Substitutions in an antibody Fv directed at a DUF1330 domain-containing protein

Target, a DUF1330 domain-containing protein from Pseudomonadota (possibly one domain of it): MVAYWIAALSADDMKPLEDYAKQARVAVDKYGGRSLSRLGRFKLLEGEFIGDKMAVIEFDSMEQAVACYNSPEYQKAKALRDGKTEGLFFVVEETD

Starting Fv: VH: EVQLVQSGAEVKKPGSSVKVSCKASGGTLSNYTVSWVRQAPGQGLEWMGGINNFAGSTNYAQKFQGRVTITADESTSTAYMELSSLRSEDTAVYYCARPNTRNDPQRMDSWGQGTLVTVSS VL: NFMLTQPHSVSESPGKTVTISCTRSSGSFGLDFVYWYQQRPGSAPTTVIYRDDKRPSGVPDRFSGSIDSSSNSASLTISGLKTEDEADYYCQSYDGILRGTVFGGGTKLTVL

Predicted starting complex, target first:
């Protein structure tokens, strides 16, 4: 089952977020992720949420998406945003 | 350092297919991306597609979608590119390439020697 | 589908500096890496710059890469030009949405 890696993130300074996203591409590409949105415009229509940039990445499976997140390559990239970003990061499985 | 050795030159008729092999020695293709790039006489480099042997996925340039098939055989450390419905404009040198690291699949560091495919009536 | 546009040719004298540009039609060099390759006649390409500005081992430090996100362009700069630098140069970038790689049209560098 295809799975979607979804991150809704905000940062006071866009530079660390861009540096993170660029370095994270090493892991995403290795694990076969297919980008659907890369720090795209985010518009909140209802509710309350802290986040203004969104990444949506499709993986062949939930397991592959989670493996990408836990990879040394991704965790090295994630360190670039440690203490500099807020938001939510999750994986959701596609239903048939 | 990995060495990529490709199959020999081929002369093909329009409408036929060609399958070029790319064998790794002094290294492996396991868990590496292998890219296929061609170069027509006097022309630039053109990416055709690639196989991500770690993720088990393939990607093709839109221009070649439906005509190209890229595969790999782990047991022989060999990648293959098959191009069907050949035309004269497919005359080119075909290269395979692999990064020197699993961690940057978009790099093309080790290149095969190239395989000349000539398509003529 | 995006394009990478390079000048068709550049020339400069030995010892001088040349810059080869690579302009991306859509998407962003701020989010996608650029790679640079050197190709001499009759040979396969070799990497001179990877991930925007990094040199592989064995590539002289007179080769450098840079990105200008505002103009969506990348540059390969070669200082202290030598006759052995005469070659074709290609930029390359990967589009994560299209899941495809594109090469620039190539630039013929003449050193004379």
């Amino acid at each position: 089952m295809v799975a979607y890696w979804i991150a809704a993130l905000s940062a006071d300074d866009m530079k660390p977020l861009e540096d993170y996203a660029k370095q994270a591409r090493v892991a995403v590409d290795k694990y076969g992720g297919r980008s659907l949105s890369r720090l795209g415009r985010f518009k909140l229509l209802e509710g309350e949420f802290i986040g203004d940039k969104m990444a949506v990445i499709e993986f062949d499976s939930m397991e592959q998406a989670v493996a990408c997140y836990n990879s040394p390559e991704y965790q090295k990239a994630k360190a670039l945003r440690d203490g500099k970003t807020e938001g939510l990061f999750f994986v959701v499985e596609e239903t048939d | 350092e990995v060495q990529l050795v490709q199959s020999g030159a081929e002369v093909k008729k329009p409408g036929s297919s060609v399958k070029v092999s790319c064998k790794a020695s002094g290294g492996t293709l396991s868990n590496y991306t292998v890219s296929w790039v061609r170069q027509a006489p006097g022309q630039g480099l053109e990416w055709m597609g690639g196989i991500n042997n770690f993720a088990g996925s393939t990607n093709y340039a839109q221009k070649f979608q439906g005509r190209v098939t890229i595969t790999a055989d782990e047991s022989t450390s060999t990648a293959y590119m098959e191009l069907s419905s050949l035309r004269s404009e497919d005359t080119a040198v075909y290269y395979c390439a692999r990064p020197n690291t699993r961690n940057d699949p978009q790099r093309m560091d080790s290149w095969g020697q190239g395989t000349l495919v000539t398509v003529s009536s | 589908n995006f394009m990478l546009t390079q000048p068709h040719s550049v020339s400069e004298s030995p010892g001088k500096t040349v810059t080869i540009s690579c302009t991306r039609s859509s998407g962003s060099f701020g989010l996608d890496f650029v790679y640079w390759y050197q190709q001499r006649p009759g040979s396969a390409p070799t990497t001179v710059i990877y991930r925007d500005d990094k040199r592989p081992s064995g590539v002289p430090d007179r080769f450098s890469g840079s990105i200008d996100s505002s103009s969506n362009s990348a540059s390969l700069t070669i200082s202290g030009l030598k006759t052995e630098d005469e070659a074709d140069y290609y930029c390359q970038s990967y589009d994560g949405i299209l899941r495809g790689t594109v090469f620039g049209g190539g630039t013929k560098l003449t050193v004379l």

Binder residues carry the prefix H: (heavy chain) or L: (light chain), and target residues have none. Numbering is sequential along each chain and follows no antibody scheme.

The site comprises a helix bearing K22, R25, D29, K30 and Y31, the following strand through R34, S35 and R38, and E73 on another helix. The heavy chain meets D29 to Y31 and E73, while the light chain covers the strand and the helix from K22 to D29. All structures and binding outcomes here are in silico predictions, not measurements.

Trial 1 tests L:D32→Y in CDR-L1, which is predicted to strongly disfavor complex formation relative to the starting design. The aspartate forms salt bridges with both R25 and R38, whereas the variant cannot be placed reliably on the target. Lost charge and added bulk may both contribute.

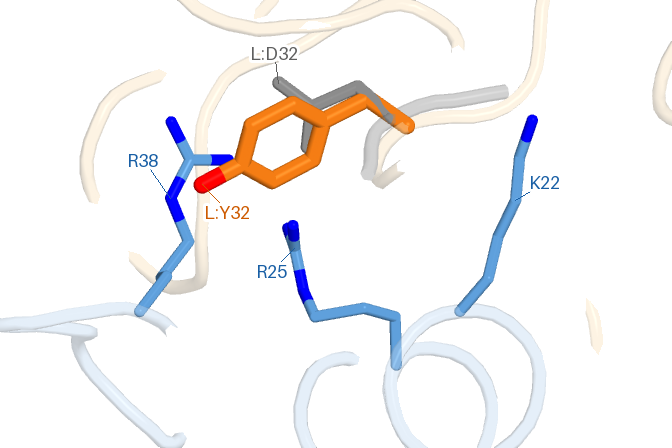
L:D32→Y laid onto the earlier pose near K22, R25 and R38, with the old side chain gray, the new one orange and target residues blue. Here and below, any dashes link polar atoms that lie close in one sampled model; a bond that most other predictions lack is treated as absent in the text.

In trial 2, the predicted interaction between the target and the L:D95→Y variant suffers severely. This CDR-L3 aspartate only grazes R25, yet the variant has no dependable binding mode. So faint a contact does not explain the loss; a role in shaping the loop is possible.

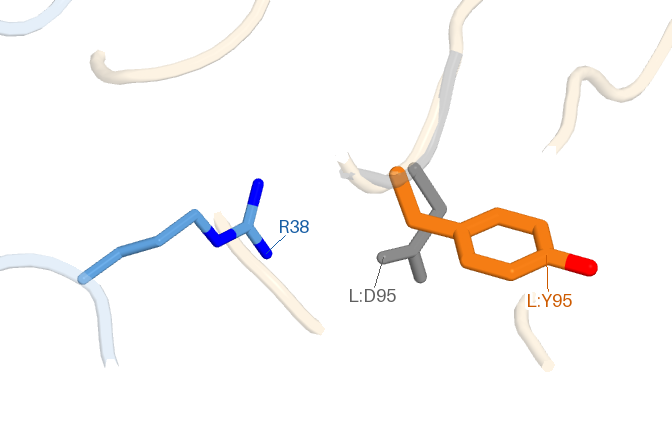
L:D95→Y laid onto the earlier pose beside R38.

Owing to L:L31→D in trial 3, the modelled complex weakens greatly. The CDR-L1 leucine lightly contacts K22, R25, R38 and L39, and with aspartate the pose becomes uncertain. Basic neighbors evidently do not guarantee that an acid fits, and this position may need a nonpolar side chain.

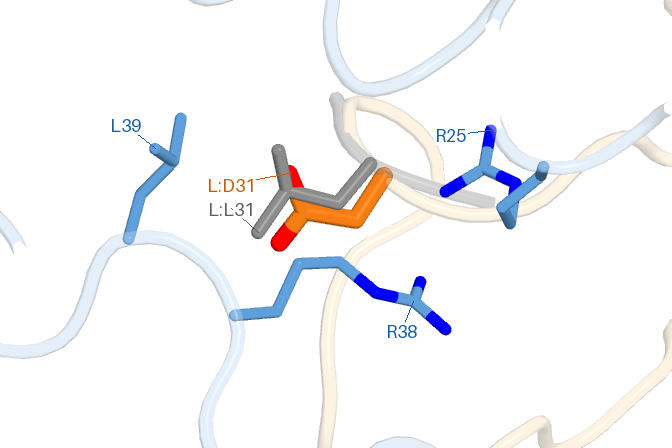
L:L31→D with R25, R38 and L39.

Trial 4 makes H:A55→G in CDR-H2, which seems to leave predicted complex formation about unaffected. Packing on Y31 disappears and the pose shifts, so that H:N52 loses its hydrogen bonds and H:F54 leaves K30. New packing of H:N103 on K30 and L:F33 on R25 may compensate. The starting design is retained.

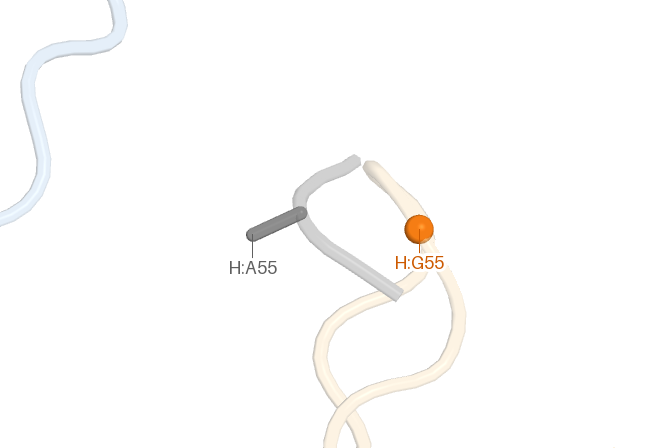
H:A55→G, with the old binder laid onto the new pose and no target residue near enough to draw.

Once L:I97→R is introduced in trial 5, the computed interaction strengthens. The CDR-L3 isoleucine rests against S35 and R38; arginine instead lies against L36 and hydrogen bonds to its backbone, despite the like charge of nearby R34. Elsewhere, H:P105 gains K30, L:L31 gains L39 and L:R99 bonds to the G32 backbone, while L:Y94 loses its packing on R25. A polar residue may suit this strand better than isoleucine. The substitution is carried forward.

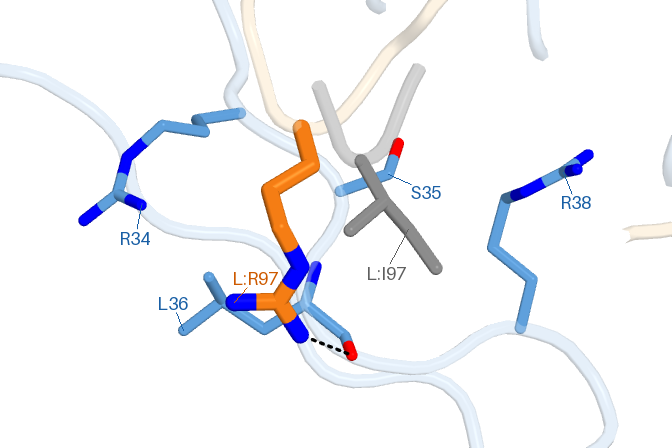
L:I97→R with R34, S35, L36 and R38.

In trial 6, the predicted interaction between the target and the H:N103→D variant benefits. This CDR-H3 residue still packs against E73, but gives up a hydrogen bond to K30 and brings a negative charge close to that glutamate. These contacts do not account for the gain. The variant becomes the best design so far.

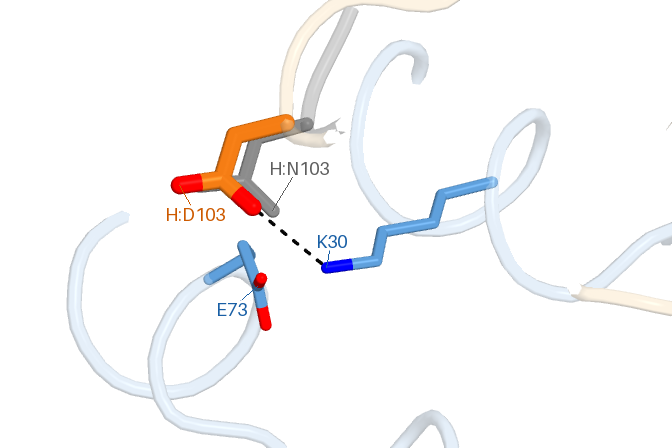
H:N103→D with K30 and E73.

With H:S57→I in trial 7, the modelled complex holds about as well as before. The CDR-H2 serine skims D60, whereas isoleucine settles against G32. The added packing brings no evident advantage, and serine stays.

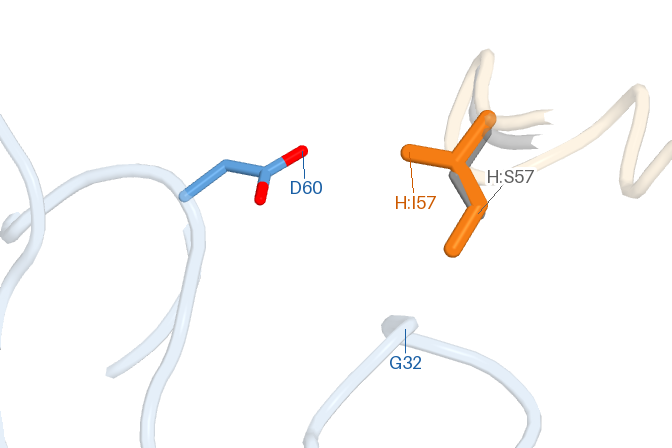
H:S57→I with G32 and D60.

Once H:R102→E is introduced in trial 8, the interaction is predicted to strengthen. Both side chains make only marginal contact with K30 from CDR-H3. Replacing a positive charge with a negative one near this lysine plausibly improves longer-range electrostatics, although no salt bridge appears. The substitution joins L:I97→R and H:N103→D in the best design so far.

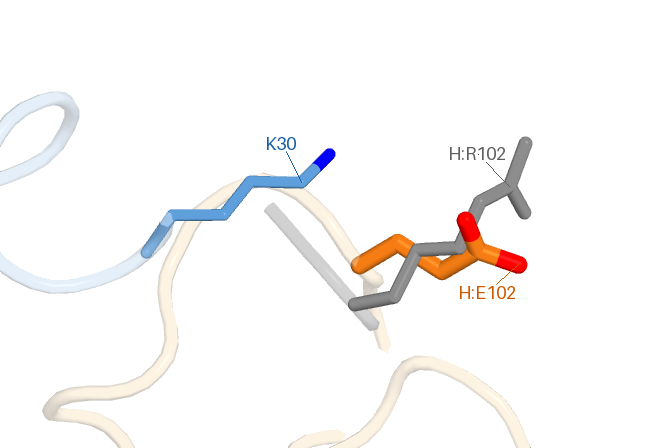
H:R102→E with K30.

Relative to that design, H:N52→D in trial 9 is predicted to strongly disfavor complex formation. The CDR-H2 asparagine hydrogen bonds to the backbone of D29 and K30, and the variant yields no trustworthy pose. Aspartate is similar in size but lacks the amide donor, probably a poor match for backbone carbonyls near the end of a helix.

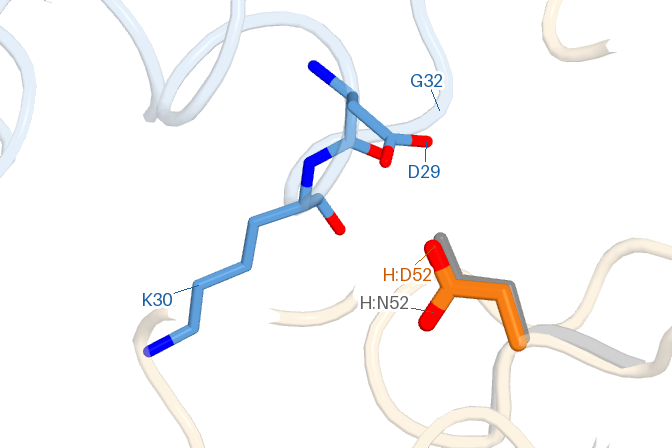
H:N52→D laid onto the earlier pose near D29, K30 and G32.

In trial 10, the computed interaction between the target and the H:N52→H variant suffers heavily. Histidine keeps the bond to the D29 backbone and packs against that residue, but the bond to K30 is lost. The ring apparently cannot reproduce the geometry of the small amide.

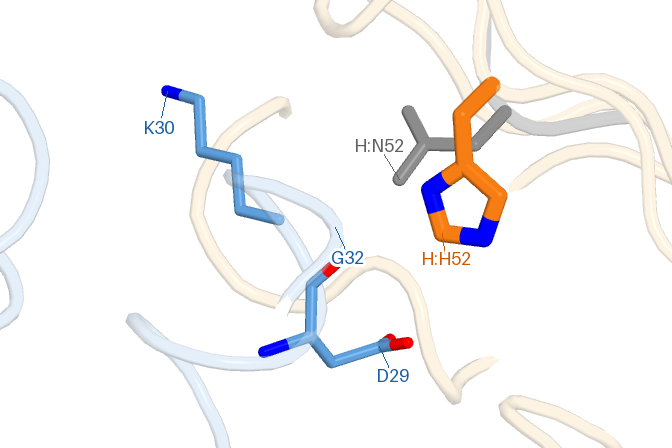
H:N52→H with D29, K30 and G32.

With L:R97→T in trial 11, the modelled complex stays about as stable as before. The L36 contacts and the close approach to R34 give way to a backbone hydrogen bond with S35, while L:G96 loses its own bond to S35 and L:R99 releases G32 and G33. The specific contacts of arginine therefore seem replaceable. L:R97 is kept.

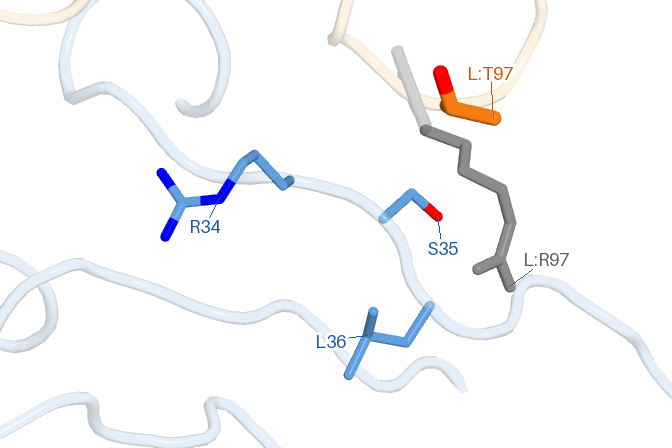
L:R97→T with R34, S35 and L36.

Once H:N52→Y is introduced in trial 12, the predicted interaction weakens sharply. Tyrosine loses both bonds to the target backbone and finds no lasting contact, while H:A55 comes off Y31 and H:P105 off K30. The ring is probably too large here, and a new hydrogen bond from H:Q106 to D29 does not make up the loss.

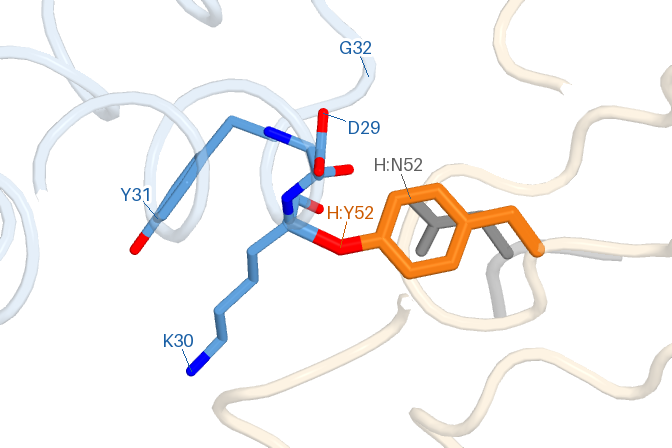
H:N52→Y with D29, K30, Y31 and G32.

Relative to the best design so far, L:F33→Q in trial 13 is expected to greatly disfavor complex formation. The CDR-L1 phenylalanine lies over K22 and V26; glutamine leans on R25 instead, and the backbone of L:F29 loses its hydrogen bond to K22. An aromatic ring likely covers the valine and the aliphatic part of the lysine better than a polar amide can.

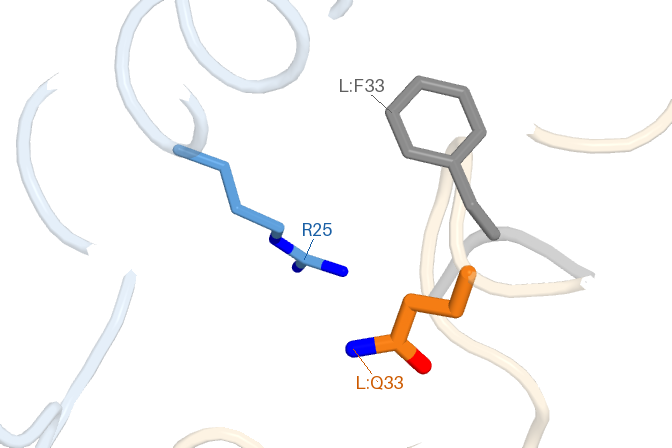
L:F33→Q beside R25, with the old binder laid onto the new pose.

In trial 14, the predicted interaction between the target and the H:F54→Y variant is essentially unaffected. Either ring in CDR-H2 sits against K30 and Y31, and tyrosine adds a hydrogen bond to Y31. That bond may only repay the cost of removing water from the hydroxyl. Phenylalanine stays.

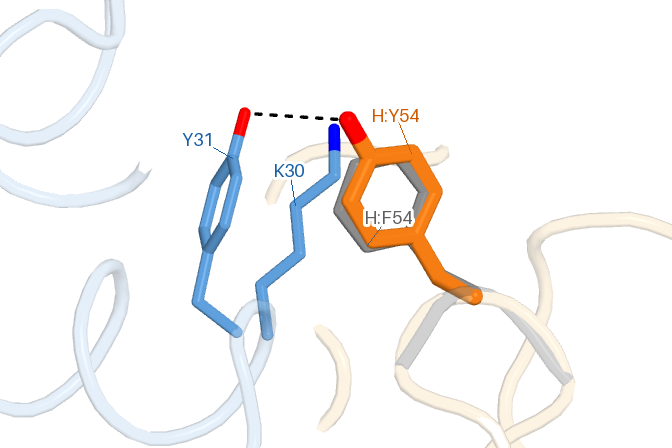
H:F54→Y with K30 and Y31.

Owing to L:G96→L in trial 15, the modelled complex weakens. The backbone hydrogen bond between CDR-L3 and S35 survives, and leucine adds packing against R25, V28, D29 and S35. The contacts alone do not explain the decline, which may reflect crowding or a loop conformation better suited to glycine.

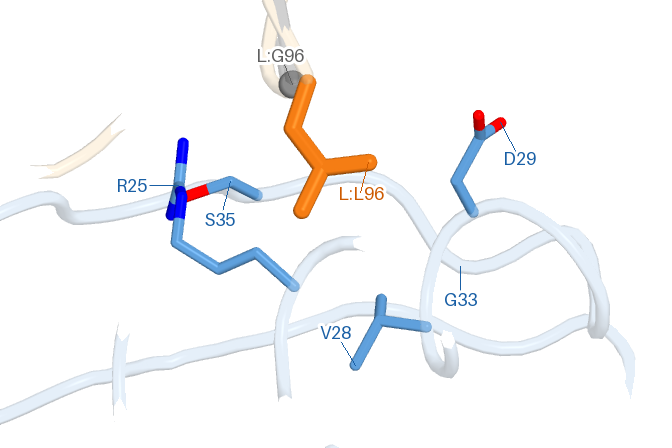
L:G96→L with R25, V28, D29, G33 and S35.

Once L:D32→G is introduced in trial 16, the computed interaction weakens. The salt bridges to R25 and R38 are replaced by glancing contact with K22 and R25, and L:L31 loses its packing on E18. Since glycine and tyrosine both do worse here, the carboxylate itself probably matters.

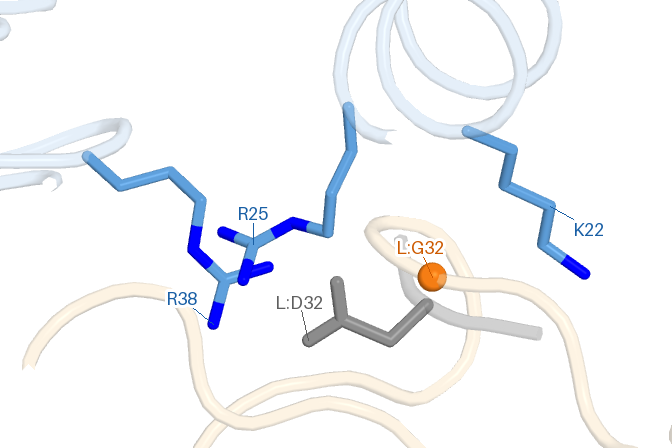
L:D32→G with K22, R25 and R38.

Relative to the best design so far, L:D52→Q in trial 17 is predicted to disfavor complex formation. The CDR-L2 aspartate forms a salt bridge with K22, which neutral glutamine hardly reaches, and the bond from the L:F29 backbone to K22 also goes. The acid may help hold this lysine in place for both contacts.

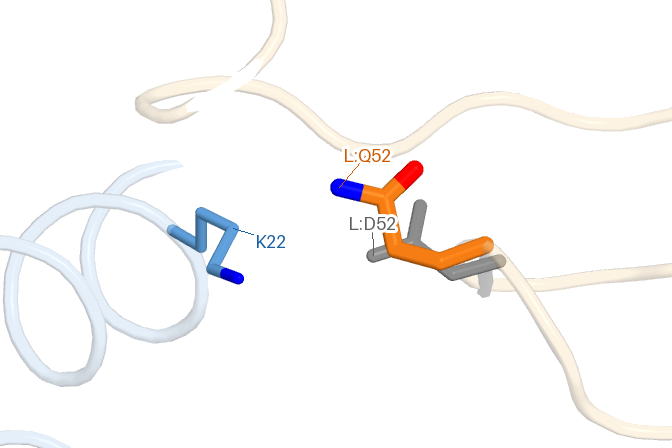
L:D52→Q with K22.

In trial 18, the predicted interaction between the target and the H:N52→Q variant suffers greatly. Glutamine rests against K30 but forms neither of the bonds to the target backbone. One extra methylene appears enough to put the amide out of position.

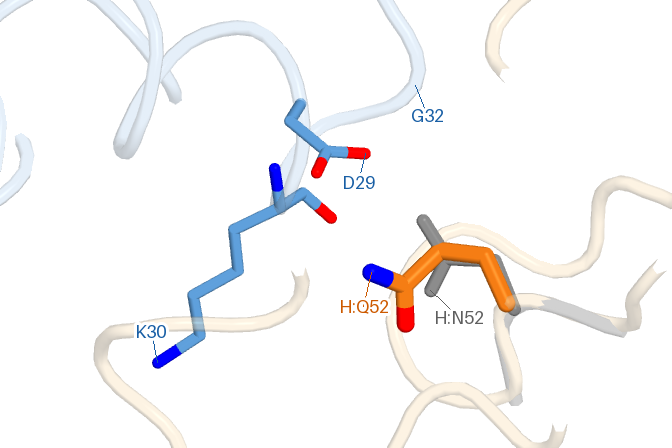
H:N52→Q with D29, K30 and G32.

The best design overall is that of trial 8, carrying L:I97→R, H:N103→D and H:R102→E. It is predicted to bind far better than the starting Fv, and its interface is modelled with confidence.

Final Fv: VH: EVQLVQSGAEVKKPGSSVKVSCKASGGTLSNYTVSWVRQAPGQGLEWMGGINNFAGSTNYAQKFQGRVTITADESTSTAYMELSSLRSEDTAVYYCARPNTEDDPQRMDSWGQGTLVTVSS VL: NFMLTQPHSVSESPGKTVTISCTRSSGSFGLDFVYWYQQRPGSAPTTVIYRDDKRPSGVPDRFSGSIDSSSNSASLTISGLKTEDEADYYCQSYDGRLRGTVFGGGTKLTVL

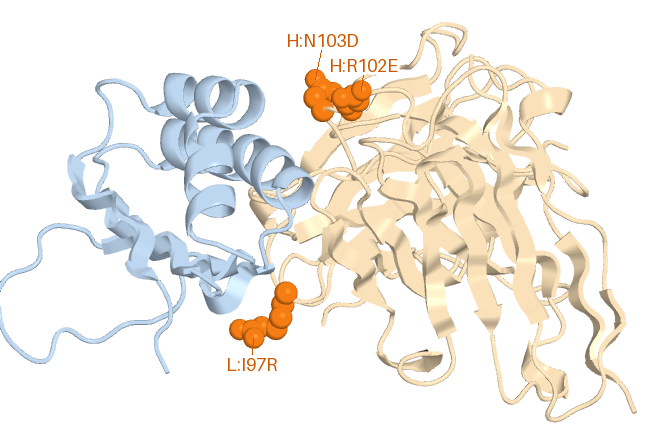
The final complex, with the target pale blue, the binder pale orange and side chains that differ from the start as orange spheres.

On the light chain, the predictions favor acids that pair directly with the target's basic residues: L:D32 with R25 and R38, and L:D52 with K22. Beside them they favor nonpolar packing, from L:F33 over K22 and V26 and from L:L31 against E18 and L39. Along the strand they prefer glycine at L:96 and a polar residue at L:97, where arginine and threonine fare alike. L:D95 is best retained despite its minimal contact.

On the heavy chain, they favor asparagine at H:52, facing the backbone of D29 and K30. All four replacements do far worse, although the shifted H:A55→G pose loses those bonds without penalty, so fit may matter as well as bonding. Acids are preferred at H:102 and H:103, for less certain reasons, while either aromatic tested at H:54 serves against K30 and Y31, and H:55 and H:57 tolerate the changes tried. The predictions argue against removing the salt bridges, making L:31 or L:33 polar, or adding bulk at H:52, L:95 or L:96, even where a larger side chain makes more contacts.